Side-chain substitutions in a minibinder against a bacterial HIT domain-containing protein

The target was a HIT domain-containing protein from bacteria.

Target sequence: MERHTDCSYCMCGTDNTLVDAFGIPMLDLPASKLILFKEQSHKGRVIVASKQHVDDISCMSEEDAAAFMADVRHVAAALHKAFNPDKINFGAYGDTMHHLHVHIVPKYKDDPFEFGDVFAMNPGRITLEPAQYDEITQAIIDNL

Starting minibinder sequence: MSRYEGLPLTPRVREAARAVFAETVNKYAAVEVTEPDGRRYLWFFRRSADGSRLTALNVEELR

This is the structural model for those sequences.
Amino acid sequence: MERHTDCSYCMCGTDNTLVDAFGIPMLDLPASKLILFKEQSHKGRVIVASKQHVDDISCMSEEDAAAFMADVRHVAAALHKAFNPDKINFGAYGDTMHHLHVHIVPKYKDDPFEFGDVFAMNPGRITLEPAQYDEITQAIIDNL
Amino acid sequence: MSRYEGLPLTPRVREAARAVFAETVNKYAAVEVTEPDGRRYLWFFRRSADGSRLTALNVEELR
């Protein structure tokens, strides 16, 4: 397995120093790494990062891409059960972080945050206390 | 509805969980186990703060 020691997603689960800047590692799934996003304007927002250091899904075999998307689907289903959002948005970008990762973003129409618009990538609005992150993590895990 | 209701935590599942947690510093892990009947399961575990205990949280059958 090729790992890039300067890549937060490659190192997630082995050395969490880089990912700690923006996320809290939750667990490895069959094809991915599940990370809780620290900015929680959209309660329950997570990142599903590929275990492979590839640019995007076109760089994966059909089998590997299907396994990755099955993980994304599994997590989204858990978010629906845990938080009953009005909608879930999915975004795969990576202009500056070239390791495939998908933001999975629950949205609530009563919240003041981008319902009906594109979610902010790094809004810097809401961070939580450790116990609050633990509660969100447990809610997601309980519904996986 | 509990996904692991009626599915036992066997020594094989526990050993598989220990092997996965040996490879990660994370508090949680998913552990794939194939049972003798060929059915595949994805178990979800939590590691205690001191690392001495693994707790099963949920299990899902894989196709």

All structures and outcomes described here came from computational prediction, and none was confirmed by experiment.

Round 1 applied Asn26→Ser + Ala30→Leu + Phe44→Arg + Arg46→Pro to the starting binder, the first incumbent, and predicted binding was reduced. Originally, binder Asn26 hydrogen-bonded to target Asn16, Ala30 made a backbone hydrogen bond with target Asp28 and lay against Leu29, and Phe44 rested against target Leu27, His74 and Leu144. The variant could not be placed reliably. A charge among leucines and a proline within a strand were both plausible causes, but their effects could not be separated.

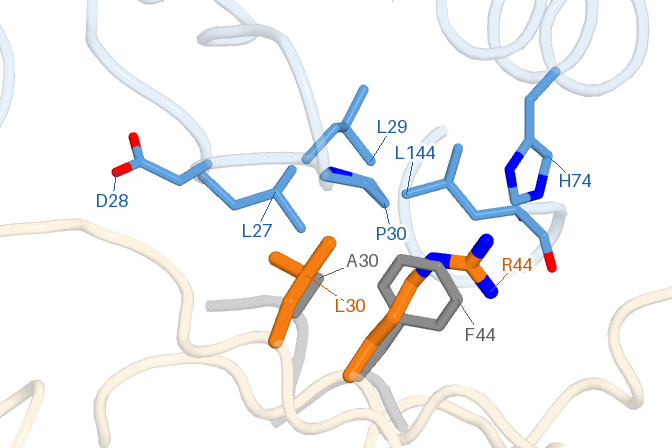
Phe44→Arg and Ala30→Leu are laid onto the earlier pose, with old side chains in gray, new ones in orange, and target Leu27, Asp28, Leu29, Pro30, His74 and Leu144 in blue. In every panel, a dashed line is a polar contact in that particular model; the description keeps to bonds found in a majority of the models.

In round 2, Arg3→Ile + Val25→Ile + Tyr28→Phe + Asn58→Met was predicted to diminish binding. In the incumbent, Val25 bonded backbone to backbone with target Gly13, Tyr28 lay against target Leu27, Thr137 and Ile141 while hydrogen-bonding to Gln138, and Asn58 bonded to the backbone of target Leu144. Binder Arg3 had no lasting contact. Phenylalanine and methionine lack the hydroxyl and amide they replaced, so lost hydrogen bonds may have contributed, although the variant's position was too uncertain to tell.

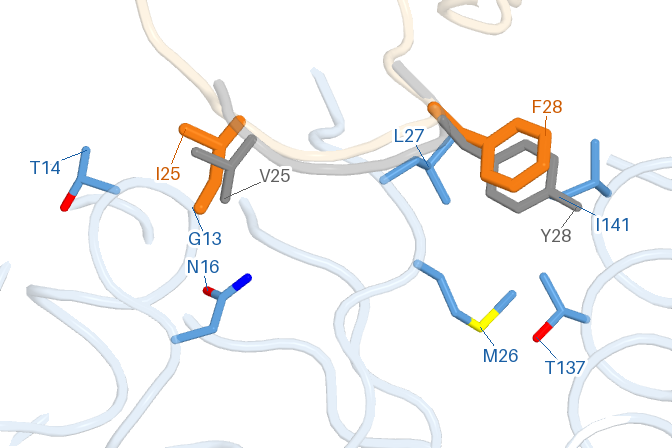
Tyr28→Phe and Val25→Ile are shown with target Gly13, Thr14, Leu27, Thr137 and Ile141.

Round 3 tested Glu60→Arg, which greatly improved predicted binding and gave a new incumbent. The glutamate, on the binder's third strand, had hydrogen-bonded to target His74. Arginine kept such a bond, leaned against His74 and the target's last residue, Leu144, and bonded to the Leu144 backbone. Binder Asn58 gained a bond to the backbone of target Asp142. The improvement came although binder Tyr28 and Ala30 lost their bonds to target Gln138 and Asp28, and Phe44 lost contact with target His74. One possible reason was that a negative side chain had been poorly suited to the region around the target's carboxyl terminus.

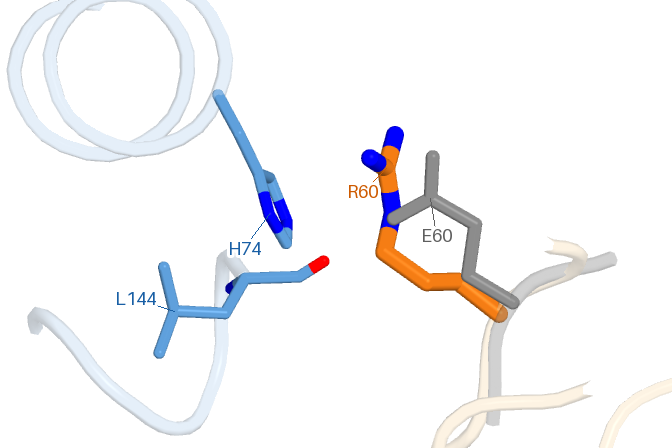
Glu60→Arg is shown with target His74 and Leu144.

Ala30→His, in round 4, was expected to hurt binding severely. The alanine, on the binder's first strand, now only grazed target Leu27 and Asp28, and with histidine no dependable arrangement of the complex emerged. Light contact need not mean spare room, and the ring may have been too bulky so close to the target's strand.

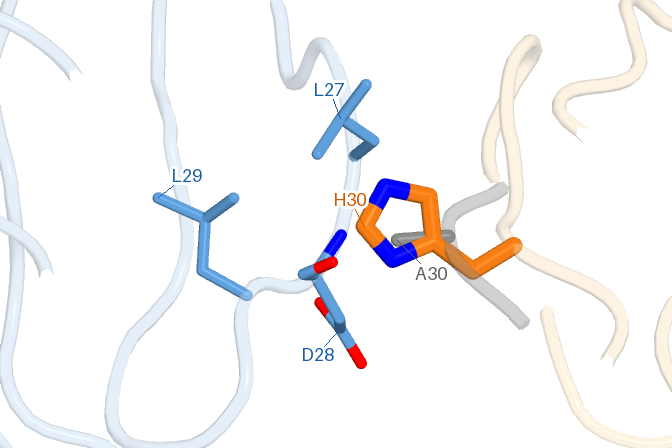
Ala30→His is shown with target Leu27, Asp28 and Leu29.

Round 5 introduced Val31→Ala, which was predicted to boost binding and was carried forward with Arg60. Neither residue at this first-strand position made a persistent contact with the target, so the contacts did not explain the gain.

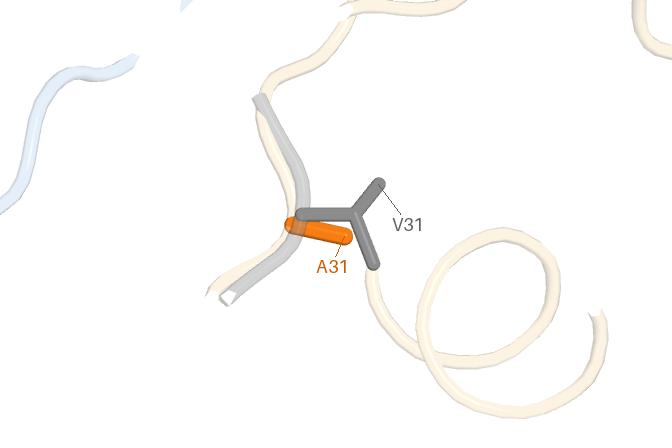
Val31→Ala is shown with no target residue close enough to draw.

With Ala49→Pro in round 6, predicted binding was essentially unchanged, and the incumbent stayed. This binder loop position did not engage the target before or after. Loops often accommodate the restricted backbone of proline, and this one apparently did so without benefit.

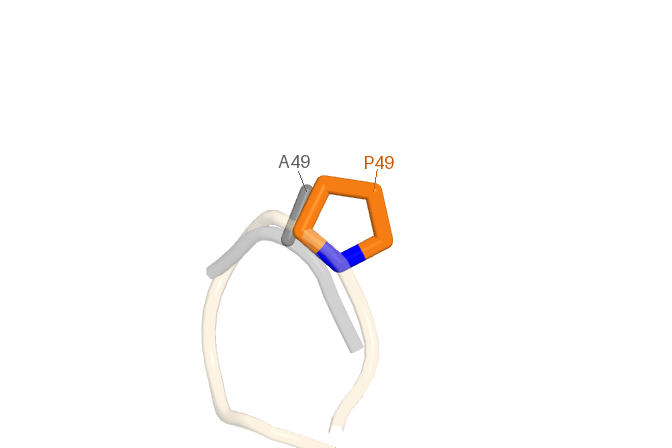
Ala49→Pro is shown with no target residue within drawing range.

Round 7 tried Asn26→Tyr, and predicted binding was sharply reduced. The asparagine, in the loop before the binder's first strand, had hydrogen-bonded to target Asn16. Tyrosine instead spread across target Cys12, Gly13 and the stretch from Pro25 to Asp28, and bonded to Asp28. Meanwhile, binder Thr24 and Asn58 lost their bonds to the backbones of target Gly13 and Ile141, respectively. The ring probably gained its broader contact by shifting the binder away from more useful interactions.

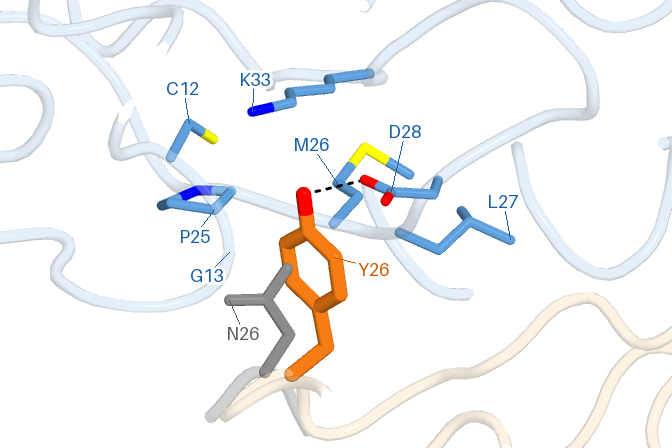
Asn26→Tyr is shown with target Cys12, Gly13, Pro25, Met26, Leu27 and Asp28.

Round 8 combined Glu5→Lys + Val20→Ala + Glu23→Ala + Ala56→Pro, a set that was expected to help binding and passed whole into the incumbent. Binder positions 5, 20 and 56, in a loop, the helix and the third strand, had no sustained target contact, while helix position 23 brushed target Gly13 both before and after. A hydrogen bond that binder Arg46 had by then made to target Gln138 disappeared. These contacts did not account for the gain. Removing two glutamates might have suited a target rich in acidic residues, but no single substitution could be credited.

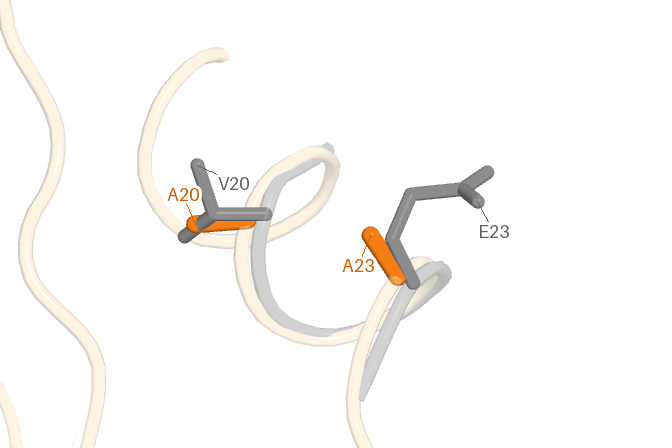
Glu23→Ala and Val20→Ala are shown with no target residue near enough to include.

In round 9, Ala30→Phe + Leu42→Phe + Phe44→Trp + Arg46→Tyr greatly reduced predicted binding. On the incumbent's second strand, Leu42 sat against target Pro30, Phe44 nestled among target Leu27, Leu29, Ile141 and Leu144, and Arg46 just reached target Gln138. Binder Ala30 still skimmed the target's strand. With large aromatic groups at all four positions, the binder had no trustworthy placement, which suggested that the hydrophobic patch had been overfilled.

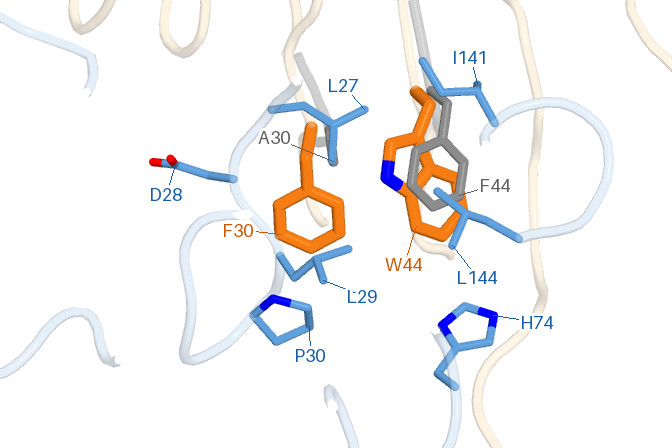
Phe44→Trp and Ala30→Phe are shown with target Leu27, Asp28, Leu29, Pro30, His74, Ile141 and Leu144.

Arg60→Val, in round 10, left predicted binding about the same and was not adopted. Arginine had rested against target His74 and hydrogen-bonded to it, whereas valine made only glancing contact with target His74 and Leu144. That a short nonpolar residue served about as well suggested that the gain in round 3 owed more to removing glutamate than to the particular contacts of arginine.

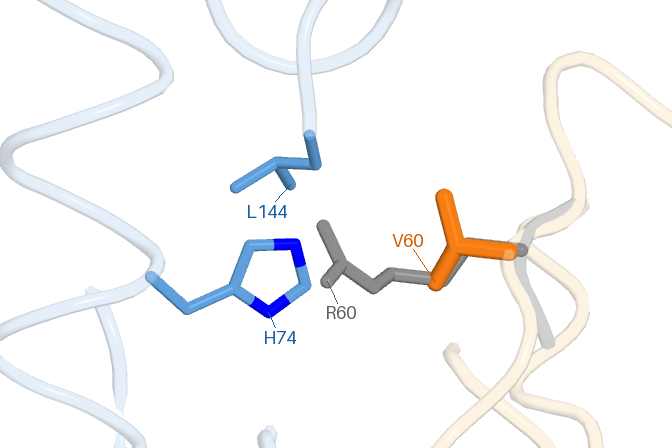
Arg60→Val is shown with target His74 and Leu144.

Round 11 examined Tyr28→Asn, and predicted binding was effectively unchanged, so the incumbent kept tyrosine. Asparagine preserved the packing against target Leu27 and Ile141 but gave up the contact with Thr137 and the hydrogen bond to Gln138. Binder Arg46 formed a bond to target Gln138 instead, perhaps compensating. The tyrosine's ring and hydroxyl thus seemed dispensable here, which weakened the case for blaming the missing hydroxyl in round 2.

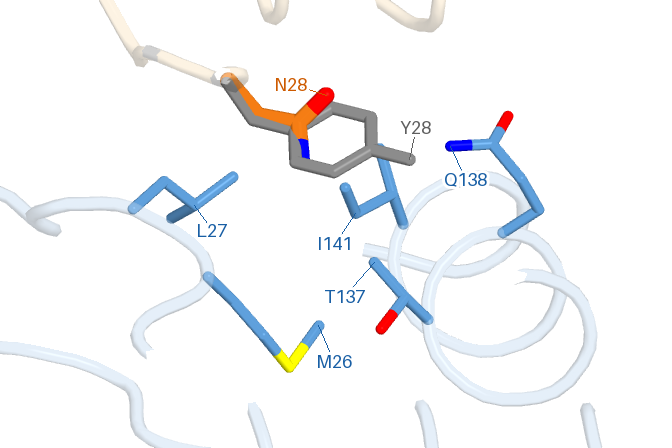
Tyr28→Asn is shown with target Met26, Leu27, Thr137, Gln138 and Ile141.

Thr24→Tyr + Ala29→Tyr + Leu42→Ala + Arg60→Val followed in round 12 and was predicted to diminish binding greatly. In the incumbent, Thr24 bonded to the backbone of target Gly13, Ala29 lightly met target Leu27, and Leu42 covered target Pro30. The variant's contacts could not be assigned with confidence. Since Val60 alone had been tolerated, the likelier causes were crowding by the new tyrosines, lost packing at binder position 42, or both.

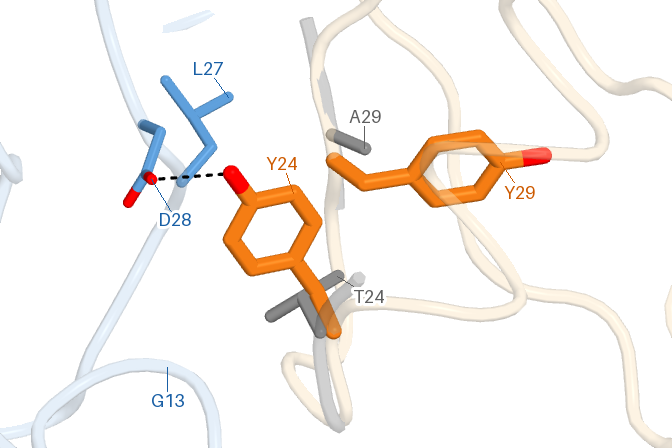
Thr24→Tyr and Ala29→Tyr are shown with target Gly13, Leu27 and Asp28.

Round 13 brought Thr24→Ser + Val25→Leu + Phe44→Tyr + Asn58→Arg, and predicted binding was much reduced. Binder Leu25 preserved the valine's contacts with target Gly13 and Thr14, but Ser24 lost the bond to target Gly13, and Asn26 exchanged its bond to target Asn16 for contact with Met26. Binder Tyr44 retained target Leu27 and Leu144 while losing Leu29 and Ile141. Binder Arg58 lay along the target's last three residues and still bonded to the backbones of Asp142 and Leu144, but it lost the bond to Ile141 and brought a positive charge near target Lys81. Repulsion, poorer hydrophobic packing and a loosened loop could each have contributed.

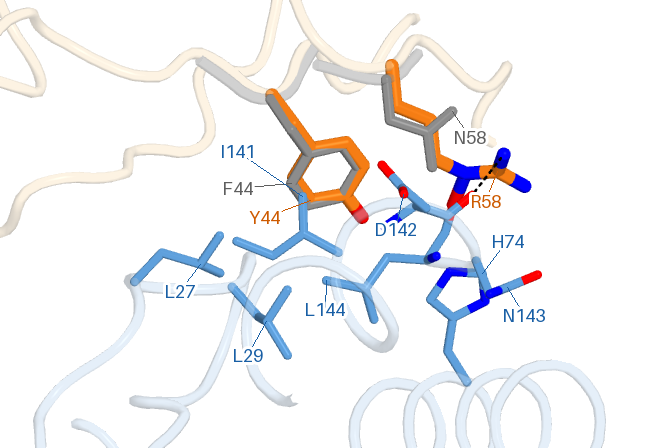
Asn58→Arg and Phe44→Tyr are shown with target Leu27, Leu29, His74 and Ile141 through Leu144.

In round 14, Arg60→Tyr was expected to hurt binding. Tyrosine kept both the hydrogen bond and the packing with target His74 and added contact with Leu144. Binder Lys27 also gained a salt bridge to target Asp134, and Arg46 a hydrogen bond to target Gln138. The contacts therefore did not explain the loss, although a rigid ring may have fitted less comfortably than flexible arginine or compact valine.

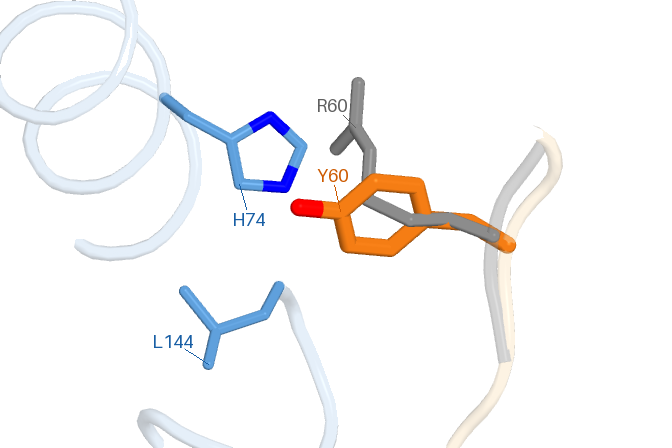
Arg60→Tyr is shown with target His74 and Leu144.

Round 15 tested Val25→Ser + Tyr28→Glu + Phe44→Tyr + Arg46→Gln, which strongly reduced predicted binding. Binder Ser25 kept the backbone bond to target Gly13 and added another hydrogen bond to it, but no longer lay against Thr14. Binder Glu28 lost target Thr137 and Gln138 and placed a charge beside Leu27 and Ile141. Binder Tyr44 again lost target Leu29, and Gln46 had no stable partner. The salt bridge between binder Lys27 and target Asp134 reappeared without rescuing the design. Polar groups on nonpolar surfaces were a likely cause, although Tyr44, shared with round 13, was never tested alone.

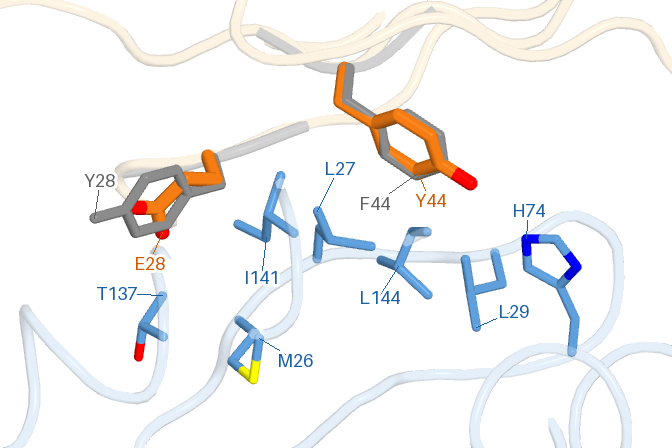
Phe44→Tyr and Tyr28→Glu are shown with target Leu27, Leu29, Thr137, Ile141 and Leu144.

Ala30→Asn, in round 16, was predicted to diminish binding severely. Where alanine had only skirted target Leu27 and Asp28, asparagine hydrogen-bonded to the Asp28 backbone. Binder Val25 gained contact with target Gly13 and Lys27 paired with target Asp134, but Leu42 came away from target Pro30. Together with round 4, this suggested that a larger side chain at binder position 30 disturbed the fit of the two surfaces, even when it found a hydrogen bond.

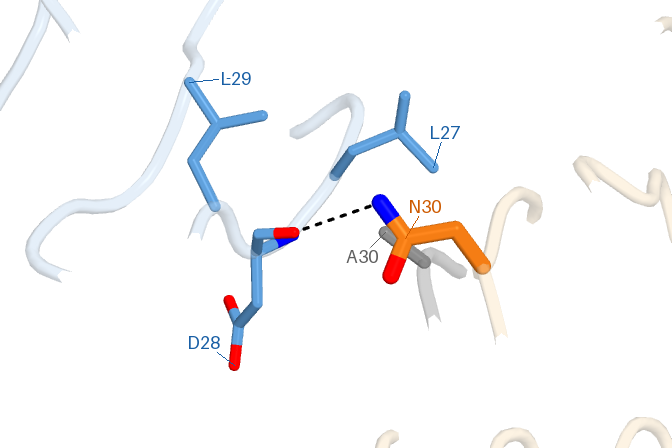
Ala30→Asn is shown with target Leu27, Asp28 and Leu29.

The best design overall was the incumbent from round 8. It carried Glu5→Lys + Val20→Ala + Glu23→Ala + Val31→Ala + Ala56→Pro + Glu60→Arg, its interface was confidently modelled, and its predicted binding was greatly improved over the start.

Final minibinder sequence: MSRYKGLPLTPRVREAARAAFAATVNKYAAAEVTEPDGRRYLWFFRRSADGSRLTPLNVRELR

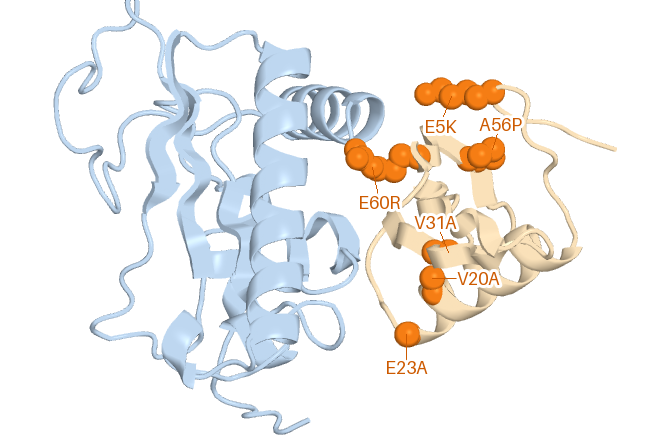
The whole final complex is shown with the target in pale blue, the binder in pale orange, and side chains that differ from the start as orange spheres.

For this target, the predictions favored a hydrophobic center flanked by hydrogen bonds. At the center, binder Phe44 met target Leu27, Leu29, Ile141 and Leu144, with Leu42 against target Pro30 and Leu57 against target Ile141. Binder position 28 covered target Leu27 and Ile141 about as well with asparagine as with tyrosine. On one flank, the binder loop of Thr24, Val25 and Asn26 held target Gly13, Thr14 and Asn16. On the other, the small neutral Asn58 bonded to the backbone at the end of the target chain. Beside target His74, binder position 60 did best with arginine or valine, and beside the target's strand, position 30 did best with alanine.

The predictions disfavored glutamate or tyrosine at binder position 60, tyrosine at 26, and side chains larger than alanine at 30. Less certainly, because the evidence came from combined substitutions, they also disfavored added polarity or bulk at 44 and replacement of Thr24, Leu42 or Asn58. Extra contacts were no assurance of improved predicted binding, particularly when they came at the expense of existing ones.